A helical minibinder for a Priestia koreensis N-acetyltransferase domain protein

A surface that mixes hydrocarbon with exposed backbone and charged groups poses a twofold problem: a binder must cover the nonpolar parts while supplying partners for the polar groups it takes away from water. Such a site lies on the N-acetyltransferase domain-containing protein of Priestia koreensis, where the N-terminal strand and nearby loops bring hydrophobic side chains together with serines and carboxylates. A 75-residue minibinder approaches it with two helices.

Target sequence: MQSIHSSLDYFITTDQELFDQSFICDYLHNTSYWAKGRPYDVIQKSIHNSLSFGLFKGSPSNKKQVGFARLVTDQATFAYLADVFVVEVERGQGLGKWMVETVLTHPEISDIKRVMLVTNDAHDLYAQFGFTSLATPEKVMELKRQRP

Starting binder: NDAERYEEAKEEYYEFTEQFERLFKEIRREAEERGGDYEDAERRIARLQRQQEDFSEYFEEKLAALARKIEEQNQ

Folding the sequences together gives this model.
């Protein structure tokens, strides 16, 4: 799917053939606080096995990737929104909000009853789309694997 | 399969073309509402038209590549 920004020279695509894989891997591995140090092969596997969105400046023949998001989803019952970013120099133009809107209105996931995420610092952004804290956080459990 | 991907790409191309047409209409409508300030509207439309032409080439190349795969499968 391709989405065009109404007033700025940007587009969002789910066509992974257009993705700058090195850019995504470099950002998550080196710059993100949540995925710092994540191995490149793990990142690439996560992109391939998710409904992934690339945010680009320009158009297909003259493009620069400036952001990314992915949904871990069966496209039926559940989605987890992960690895959302816009590079710092491109922030302040509403691109993050537009990308989240594009993700949540995607035809393959717009009927999903439950979309979840984790964030340290973007609560106000996601609240605009109806995200709230868990009503019963004690019902959510996790298995954390760690090496000795 | 490649045949399903080809039909999906055709529908995507059509929907994408309609997206640009809606943007052009909205830009023209806004200019008319502002008393006919068409200079800004023409600049915005020209920028979008260049972007549309590039995306048209992308879709045509994608469709051509899928058509070649389908033809190879029928050999």
């Amino acid at each position: 799917m391709q989405s065009i920004h109404s007033s700025l020279d940007y587009f969002i695509t789910t066509d992974q053939e257009l993705f700058d894989q090195s850019f995504i891997c470099d950002y998550l591995h080196n710059t993100s606080y949540w995925a710092k140090g994540r191995p490149y092969d793990v990142i690439q596997k996560s992109i391939h096995n998710s409904l992934s969105f690339g945010l680009f400046k320009g158009s297909p023949s003259n493009k620069k990737q400036v952001g990314f998001a992915r949904l871990v989803t069966d496209q039926a019952t559940f989605a987890y929104l992960a690895d959302v970013f816009v590079v710092e120099v491109e922030r302040g133009q509403g691109l993050g909000k537009w990308m989240v809107e594009t993700v949540l209105t995607h035809p393959e996931i717009s009927d999903i009853k439950r979309v979840m995420l984790v964030t340290n610092d973007a609560h106000d952004l996601y609240a605009q789309f109806g995200f709230t804290s868990l009503a019963t956080p004690e019902k959510v459990m996790e298995l954390k694997r760690q090496r000795p | 399969n490649d045949a399903e991907r080809y039909e999906e790409a055709k529908e995507e191309y059509y929907e994408f073309t309609e997206q640009f047409e809606r943007l052009f209409k909205e830009i023209r409508r806004e200019a008319e509402e502002r008393g006919g300030d068409y200079e800004d509207a023409e600049r915005r439309i020209a920028r979008l038209q260049r972007q549309q032409e590039d995306f048209s080439e992308y879709f045509e190349e994608k469709l051509a590549a899928l058509a070649r795969k389908i033809e190879e499968q029928n050999q």

Structures and binding effects alike come from computational prediction, not measurement. Replacements always refer to the binder, and each mutant is made from and compared with the current lead, initially the starting design.

1. F55V alters a helix 2 phenylalanine that lies against the target's Gln2, Ile4, Phe11, Ser59 and Pro60. The mutant is predicted to bind far worse, and it cannot be placed reliably on the target. Valine is probably too short to span a patch that joins the N-terminal strand to the loop around Pro60.

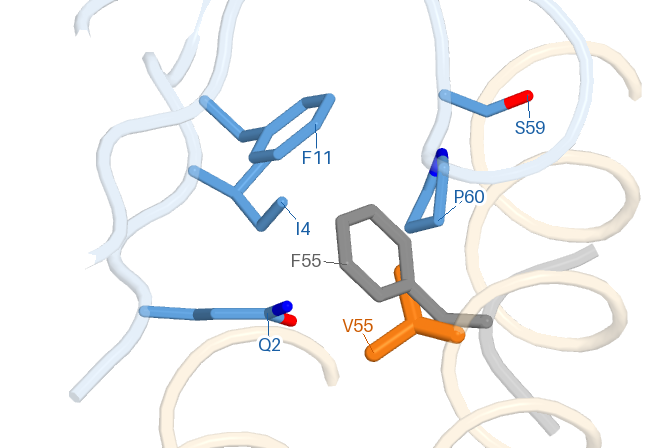
F55V beside target Gln2, Ile4, Phe11, Ser59 and Pro60, with the old side chain gray, the new one orange and target residues blue. In every panel, a dashed line is a polar contact in that particular model; the text counts only contacts that most of the models share.

2. E12D/L23N/Q51K/F55W changes Phe55 and three other contact residues. Glu12 hydrogen-bonds to target Gln2 and the Met1 backbone, Leu23 touches Ile4 and Ser6, and Gln51 meets Ile4 and the Gly58 backbone. Predicted binding is improved, making this the current lead. Trp55 covers the same patch with a larger ring, while Lys51 forms a salt bridge with target Asp9 and bonds to the Leu8 backbone. Asp12 bonds to the backbone of Gln2, and Asn23 rests on Leu8. The broader ring and new charge pair are plausible contributors, but neither is isolated.

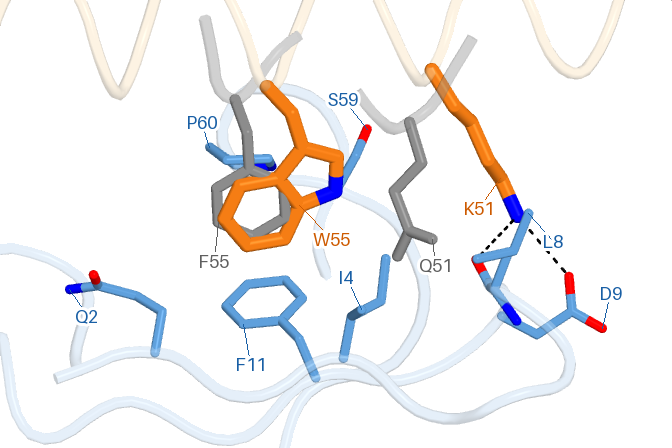
F55W and Q51K with target Gln2, Ile4, Leu8, Asp9, Phe11, Ser59 and Pro60.

3. D12E/F16L/N23F/W55L replaces the tryptophan along with Asp12, bonded to the target's Gln2 backbone, Phe16, which covers Gln2, Ser3 and Ile4, and Asn23, which touches Leu8. The modelled interface deteriorates severely, leaving no dependable arrangement to inspect. Trading two aromatic rings for leucines may remove too much contact surface, though all four replacements remain suspect.

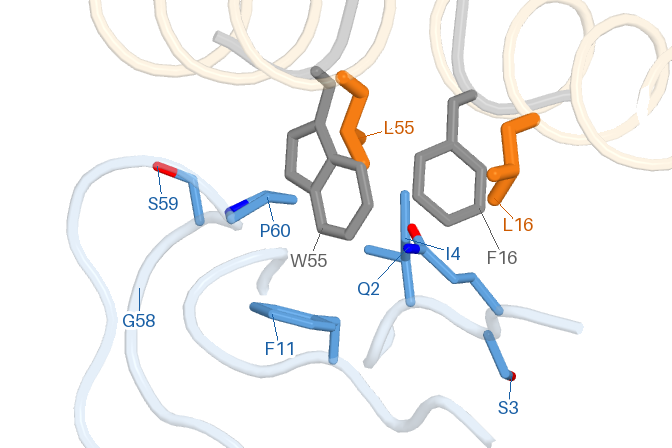
W55L and F16L near target Gln2, Ser3, Ile4, Phe11 and Pro60.

4. K62R exchanges the lysine that pairs with target Asp15 for another cation. This is predicted to impair binding. Arg62 still makes the salt bridge, while binder Phe16 loses touch with target Ser3. The bulkier guanidinium group may fit less comfortably than an amine, but the contacts offer no clear explanation.

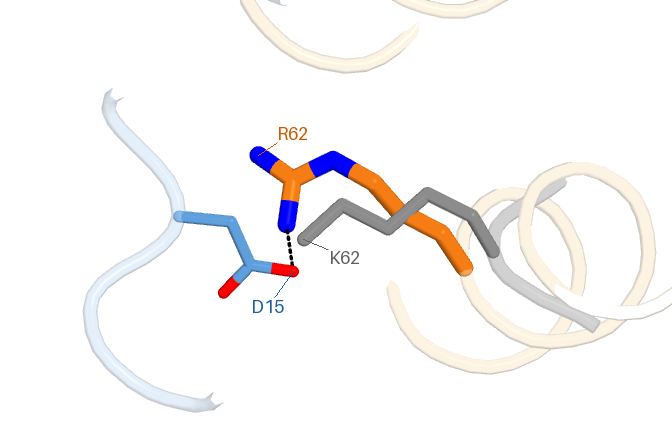
K62R opposite target Asp15.

5. In E8W/N23V/D54Y/Y58Q, Glu8 and Asn23 start out against target Met1 and Leu8, respectively. Asp54 hydrogen-bonds to Ser59 and Ser61, and Tyr58 bonds to Gln2 and Asp15 while covering Leu18 and Pro60. Predicted binding is greatly reduced, and the binder's position becomes uncertain. A likely cost is the simultaneous loss of a compact acceptor for the serines and a ring that serves both polar and nonpolar neighbors.

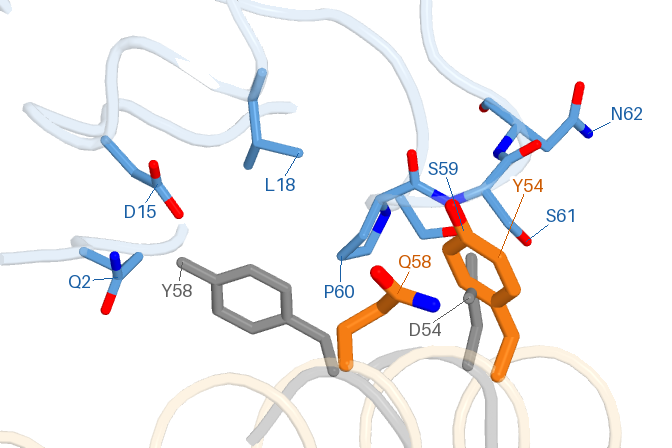
D54Y and Y58Q, superimposed on the lead's pose, with target Gln2, Asp15, Leu18, Ser59, Pro60 and Ser61.

6. D12A/Q19I/F20E/F59N mainly concerns helix 1. There Asp12 and Gln19 bond to the target backbone at Gln2 and His5, respectively, and Phe20 covers Ile4 and Leu8. Phe59, on helix 2, only grazes Gln2. The mutant is predicted to bind much worse. The binder shifts, and although Asn59 bonds to Gln2, none of the new helix 1 residues keeps a stable contact. Alanine and isoleucine side chains cannot hydrogen-bond, and glutamate suits a hydrocarbon surface poorly, which together could release this helix.

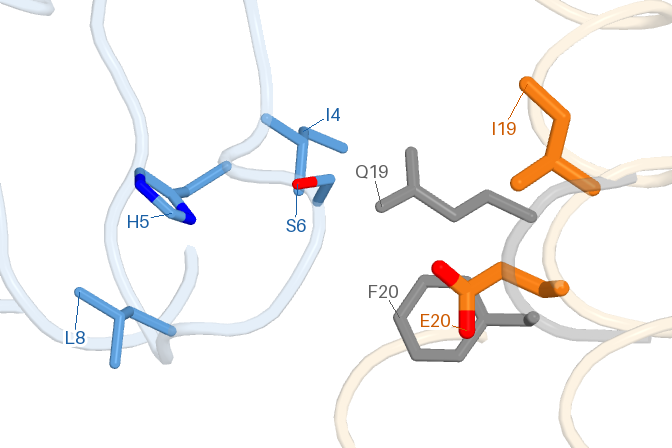
Q19I and F20E with target Ile4, His5, Ser6 and Leu8.

7. F16L/D54Y/F59L alters Phe16 on the target's N-terminal strand, Asp54 at its serine loop and Phe59 at the edge of Gln2. The modelled interface deteriorates. In a shifted complex, Tyr54 leans on Ser59 but makes none of the aspartate's hydrogen bonds. Leu16 retains Gln2 and Ile4, and Leu59 loses contact. The missing serine bonds are a reasonable, though unproven, cause.

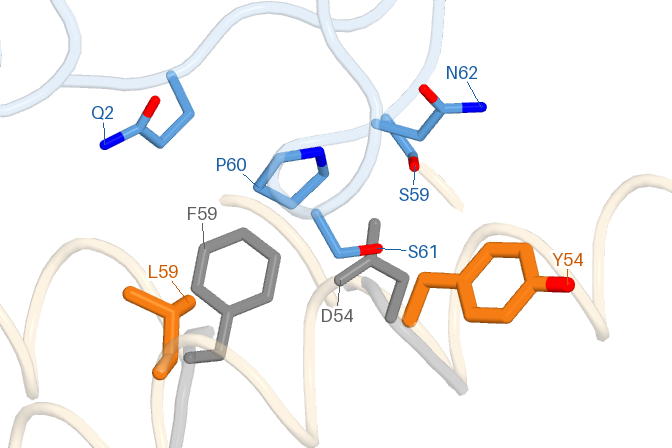
D54Y and F59L near target Gln2, Ser59, Pro60 and Ser61.

8. D12Q/F16S/Q19R/Y58R replaces three residues that follow the target from Gln2 to Leu8, together with the tyrosine that reaches Gln2, Asp15, Leu18 and Pro60. The combination is predicted to impair binding severely and yields no trustworthy complex. Arginine could in principle pair with Asp15, but losing the rings at 16 and 58 probably leaves nonpolar surface poorly covered.

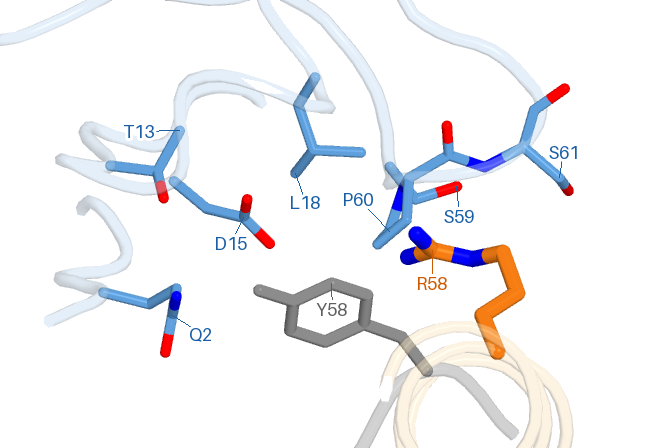
Y58R, overlaid on the lead's pose, with target Gln2, Asp15, Leu18 and Pro60.

9. E15S removes a helix 1 glutamate that has no persistent contact with the target. The mutant is predicted to bind better and becomes the current lead. Ser15 makes no lasting contact either, and binder Gln19 gives up its contacts with target His5 and Leu8. The contacts do not explain the gain, which may be an indirect effect of removing charge or bulk.

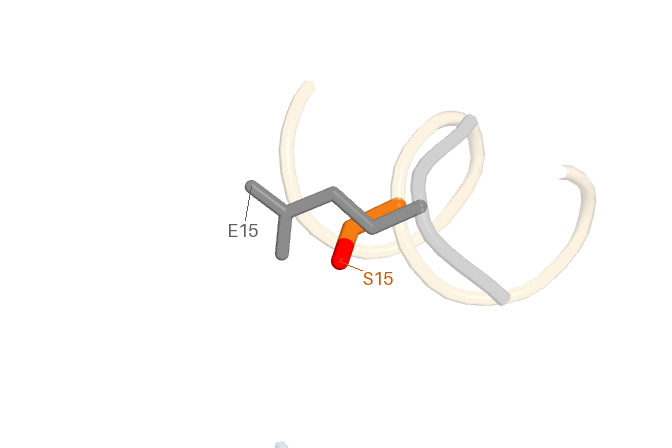
E15S, with no target residue near enough to be drawn.

10. F16V/N23H/W55L changes Phe16 over target Gln2, Ser3 and Ile4, Asn23 beside Leu8, and Trp55 between strand and loop. Predicted binding is sharply reduced. His23 bonds to the Ile4 backbone and touches Ser6, but Val16 reaches only Gln2, and Leu55 only Ile4 and Pro60. Withdrawal from target Phe11 and its neighbors may outweigh the new hydrogen bond.

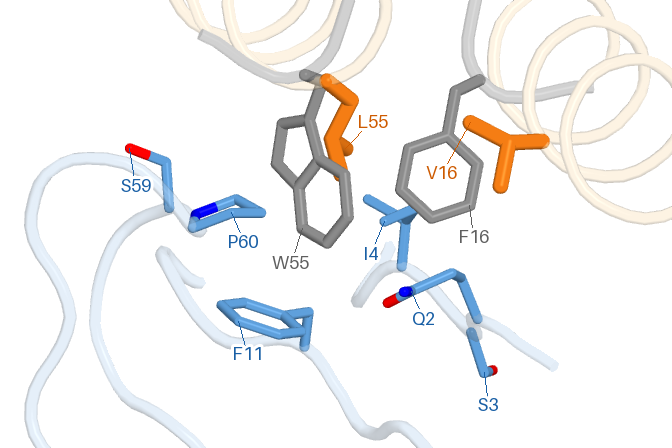
W55L and F16V with target Gln2, Ser3, Ile4, Phe11, Ser59 and Pro60.

11. F16V/E39A/A65R combines the same replacement of Phe16 with changes at Glu39 and Ala65, helix 2 residues that make no stable target contact. The modelled interface improves, and all three replacements pass into the current lead. Arg65 forms a salt bridge with target Glu17, Val16 lies against Gln2 and Ile4, and Ala39 remains out of contact. Binder Gln19 now bonds to the backbone of Gln2 and Ile4, and Asp12 to that of Met1. The added charge pair may contribute, and valine at 16 is evidently acceptable here, where Trp55 is retained.

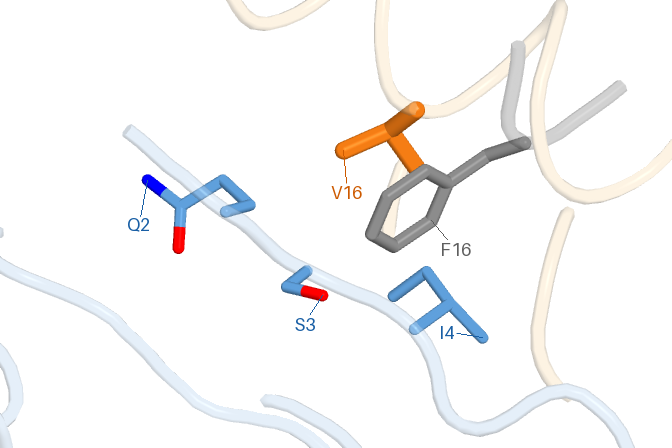
F16V beside target Gln2, Ser3 and Ile4.

12. V16K/R44Q/K51D replaces Val16 on target Gln2 and Ile4, the noncontacting Arg44, and Lys51, the partner of target Asp9. This mutant is predicted to bind far worse. The binder moves, Lys16 merely brushes Phe11, and Asp51 only skims Ser59. Gln44 bonds to target His5, but binder Glu8 comes close to the like charge of target Glu108. Reversing the charge opposite Asp9 and placing a cation over Ile4 are both likely liabilities.

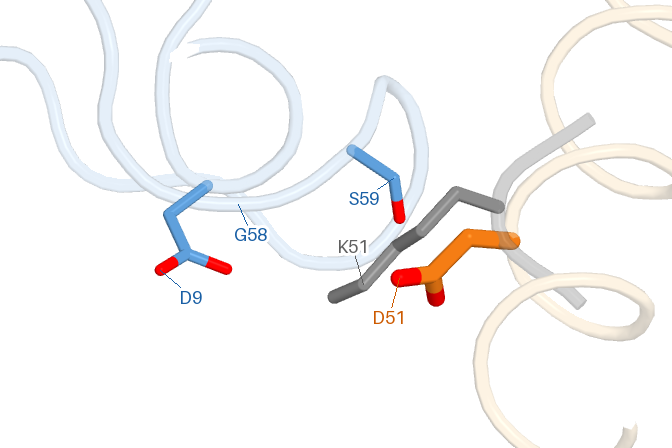
K51D with target Asp9, Gly58 and Ser59.

13. N23T/K51N/D54H/W55Y changes Asn23, now bonded to the target's His5 backbone and touching Ser6, along with the partners of Asp9, the serine loop and the Phe11 patch. Predicted binding falls steeply. In the displaced complex, Thr23 touches Leu8, Asn51 bonds to Ser59 and the Leu8 backbone, and His54 bonds to Ser59 but not Ser61. Tyr55 keeps much of the patch, yet misses Gln2 and Leu18, which Trp55 reaches in the lead. These related contacts apparently fail to make up for the lost ones, including the Asp9 salt bridge.

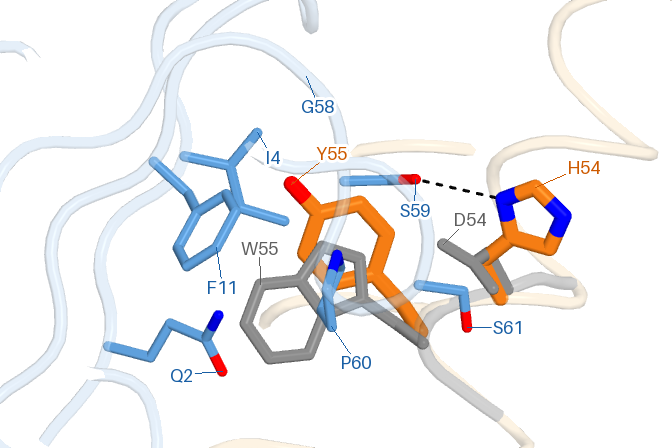
W55Y and D54H with target Gln2, Ile4, Phe11, Ser59, Pro60 and Ser61.

14. V16T/R47E/F59L alters Val16 on target Gln2 and Ile4, Phe59 on Gln2, and Arg47, which has no lasting partner. Predicted binding is essentially unchanged, so the current lead is kept. Thr16 holds on to Ile4, Leu59 grazes Gln2, and Glu47 stays out of contact. Threonine's similarity in shape to valine may explain its tolerance, and positions 47 and 59 seem undemanding, unless opposing effects cancel.

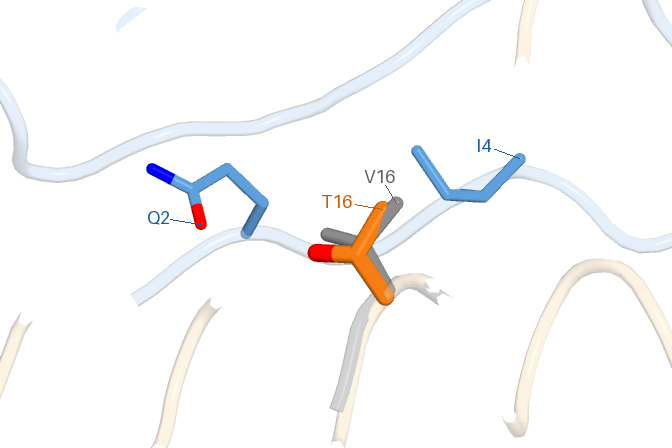
V16T beside target Gln2 and Ile4.

15. V16L/R47D/K62N revisits Val16 and Arg47 and also replaces the lysine paired with target Asp15. The modelled interface deteriorates markedly. Leu16 keeps the valine's contacts and Asp47 has none, but Asn62 no longer engages the target, and binder Trp55 loses Ile4 and Leu18. Since the previous mutant accepts an acid at 47, suspicion falls on the broken salt bridge or on leucine crowding the strand.

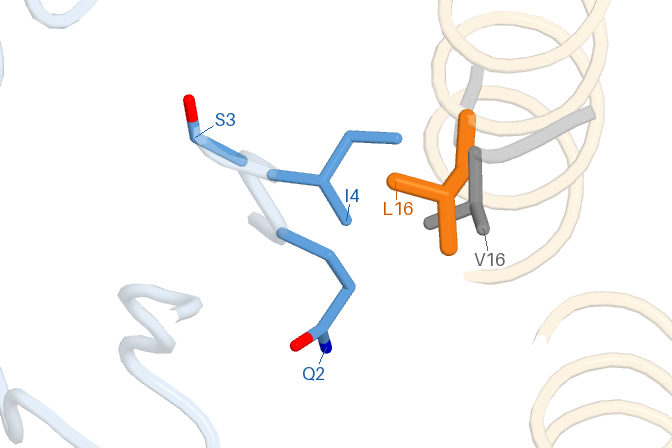
V16L with target Gln2, Ser3 and Ile4.

16. W55L changes only the tryptophan, which lies against target Gln2, Ile4, Phe11, Leu18 and Pro60. The replacement is predicted to impair binding greatly. Leu55 touches Pro60 alone, and binder Asp12, Val16 and Asn23 also lose contacts with the target's N-terminal segment. Hydrophobicity by itself appears insufficient, as with valine at this position. The result suggests that W55L could account for much of the predicted loss in mutants 3 and 10.

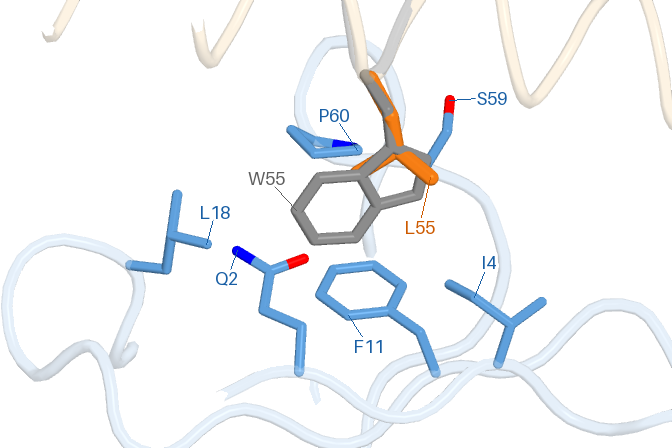
W55L with target Gln2, Ile4, Phe11, Leu18, Ser59 and Pro60.

The best design overall is mutant 11, which carries E12D/E15S/F16V/L23N/E39A/Q51K/F55W/A65R relative to the start. It is predicted to bind far better than the starting design, and its interface is modelled with confidence.

Final binder: NDAERYEEAKEDYYSVTEQFERNFKEIRREAEERGGDYADAERRIARLQRKQEDWSEYFEEKLARLARKIEEQNQ

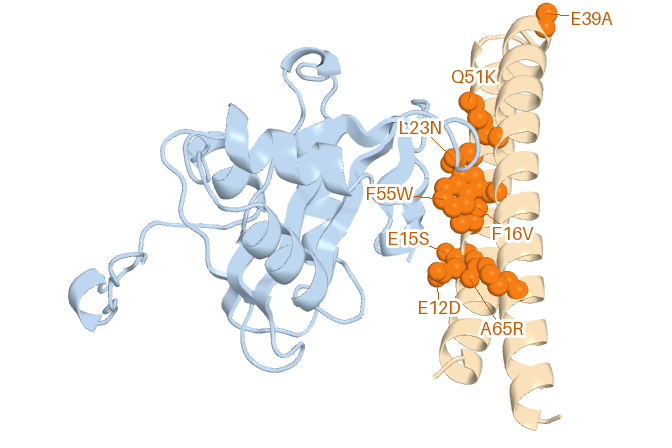
The final complex, with the target pale blue, the binder pale orange and side chains that differ from the start as orange spheres.

The predictions favor, most clearly, a broad aromatic side chain at binder position 55, covering target Ile4, Phe11 and Pro60. The best design uses tryptophan, whereas valine and leucine each cause a large predicted loss on their own. Beside it, Tyr58 offers a ring to target Leu18 and Pro60 and a hydroxyl to Asp15, and Asp54 supplies a compact acceptor for Ser59 and Ser61. Cations face the target's carboxylates: Lys51 opposite Asp9, Lys62 opposite Asp15, where lysine is preferred to arginine, and Arg65 opposite Glu17.

Along the target's N-terminal segment, the favored pattern pairs backbone hydrogen bonds from binder Asp12, Gln19 and Asn23 with nonpolar cover for Ile4 from Val16 and Phe20. Serine is preferred to glutamate at 15 for reasons that remain unclear, and positions 47 and 59 appear to allow some latitude. Besides a smaller aliphatic residue at 55, the predictions argue against removing the salt bridges, placing charges over Ile4, and giving up Asp54 or Tyr58, although these further cautions rest on mutants with several replacements at once.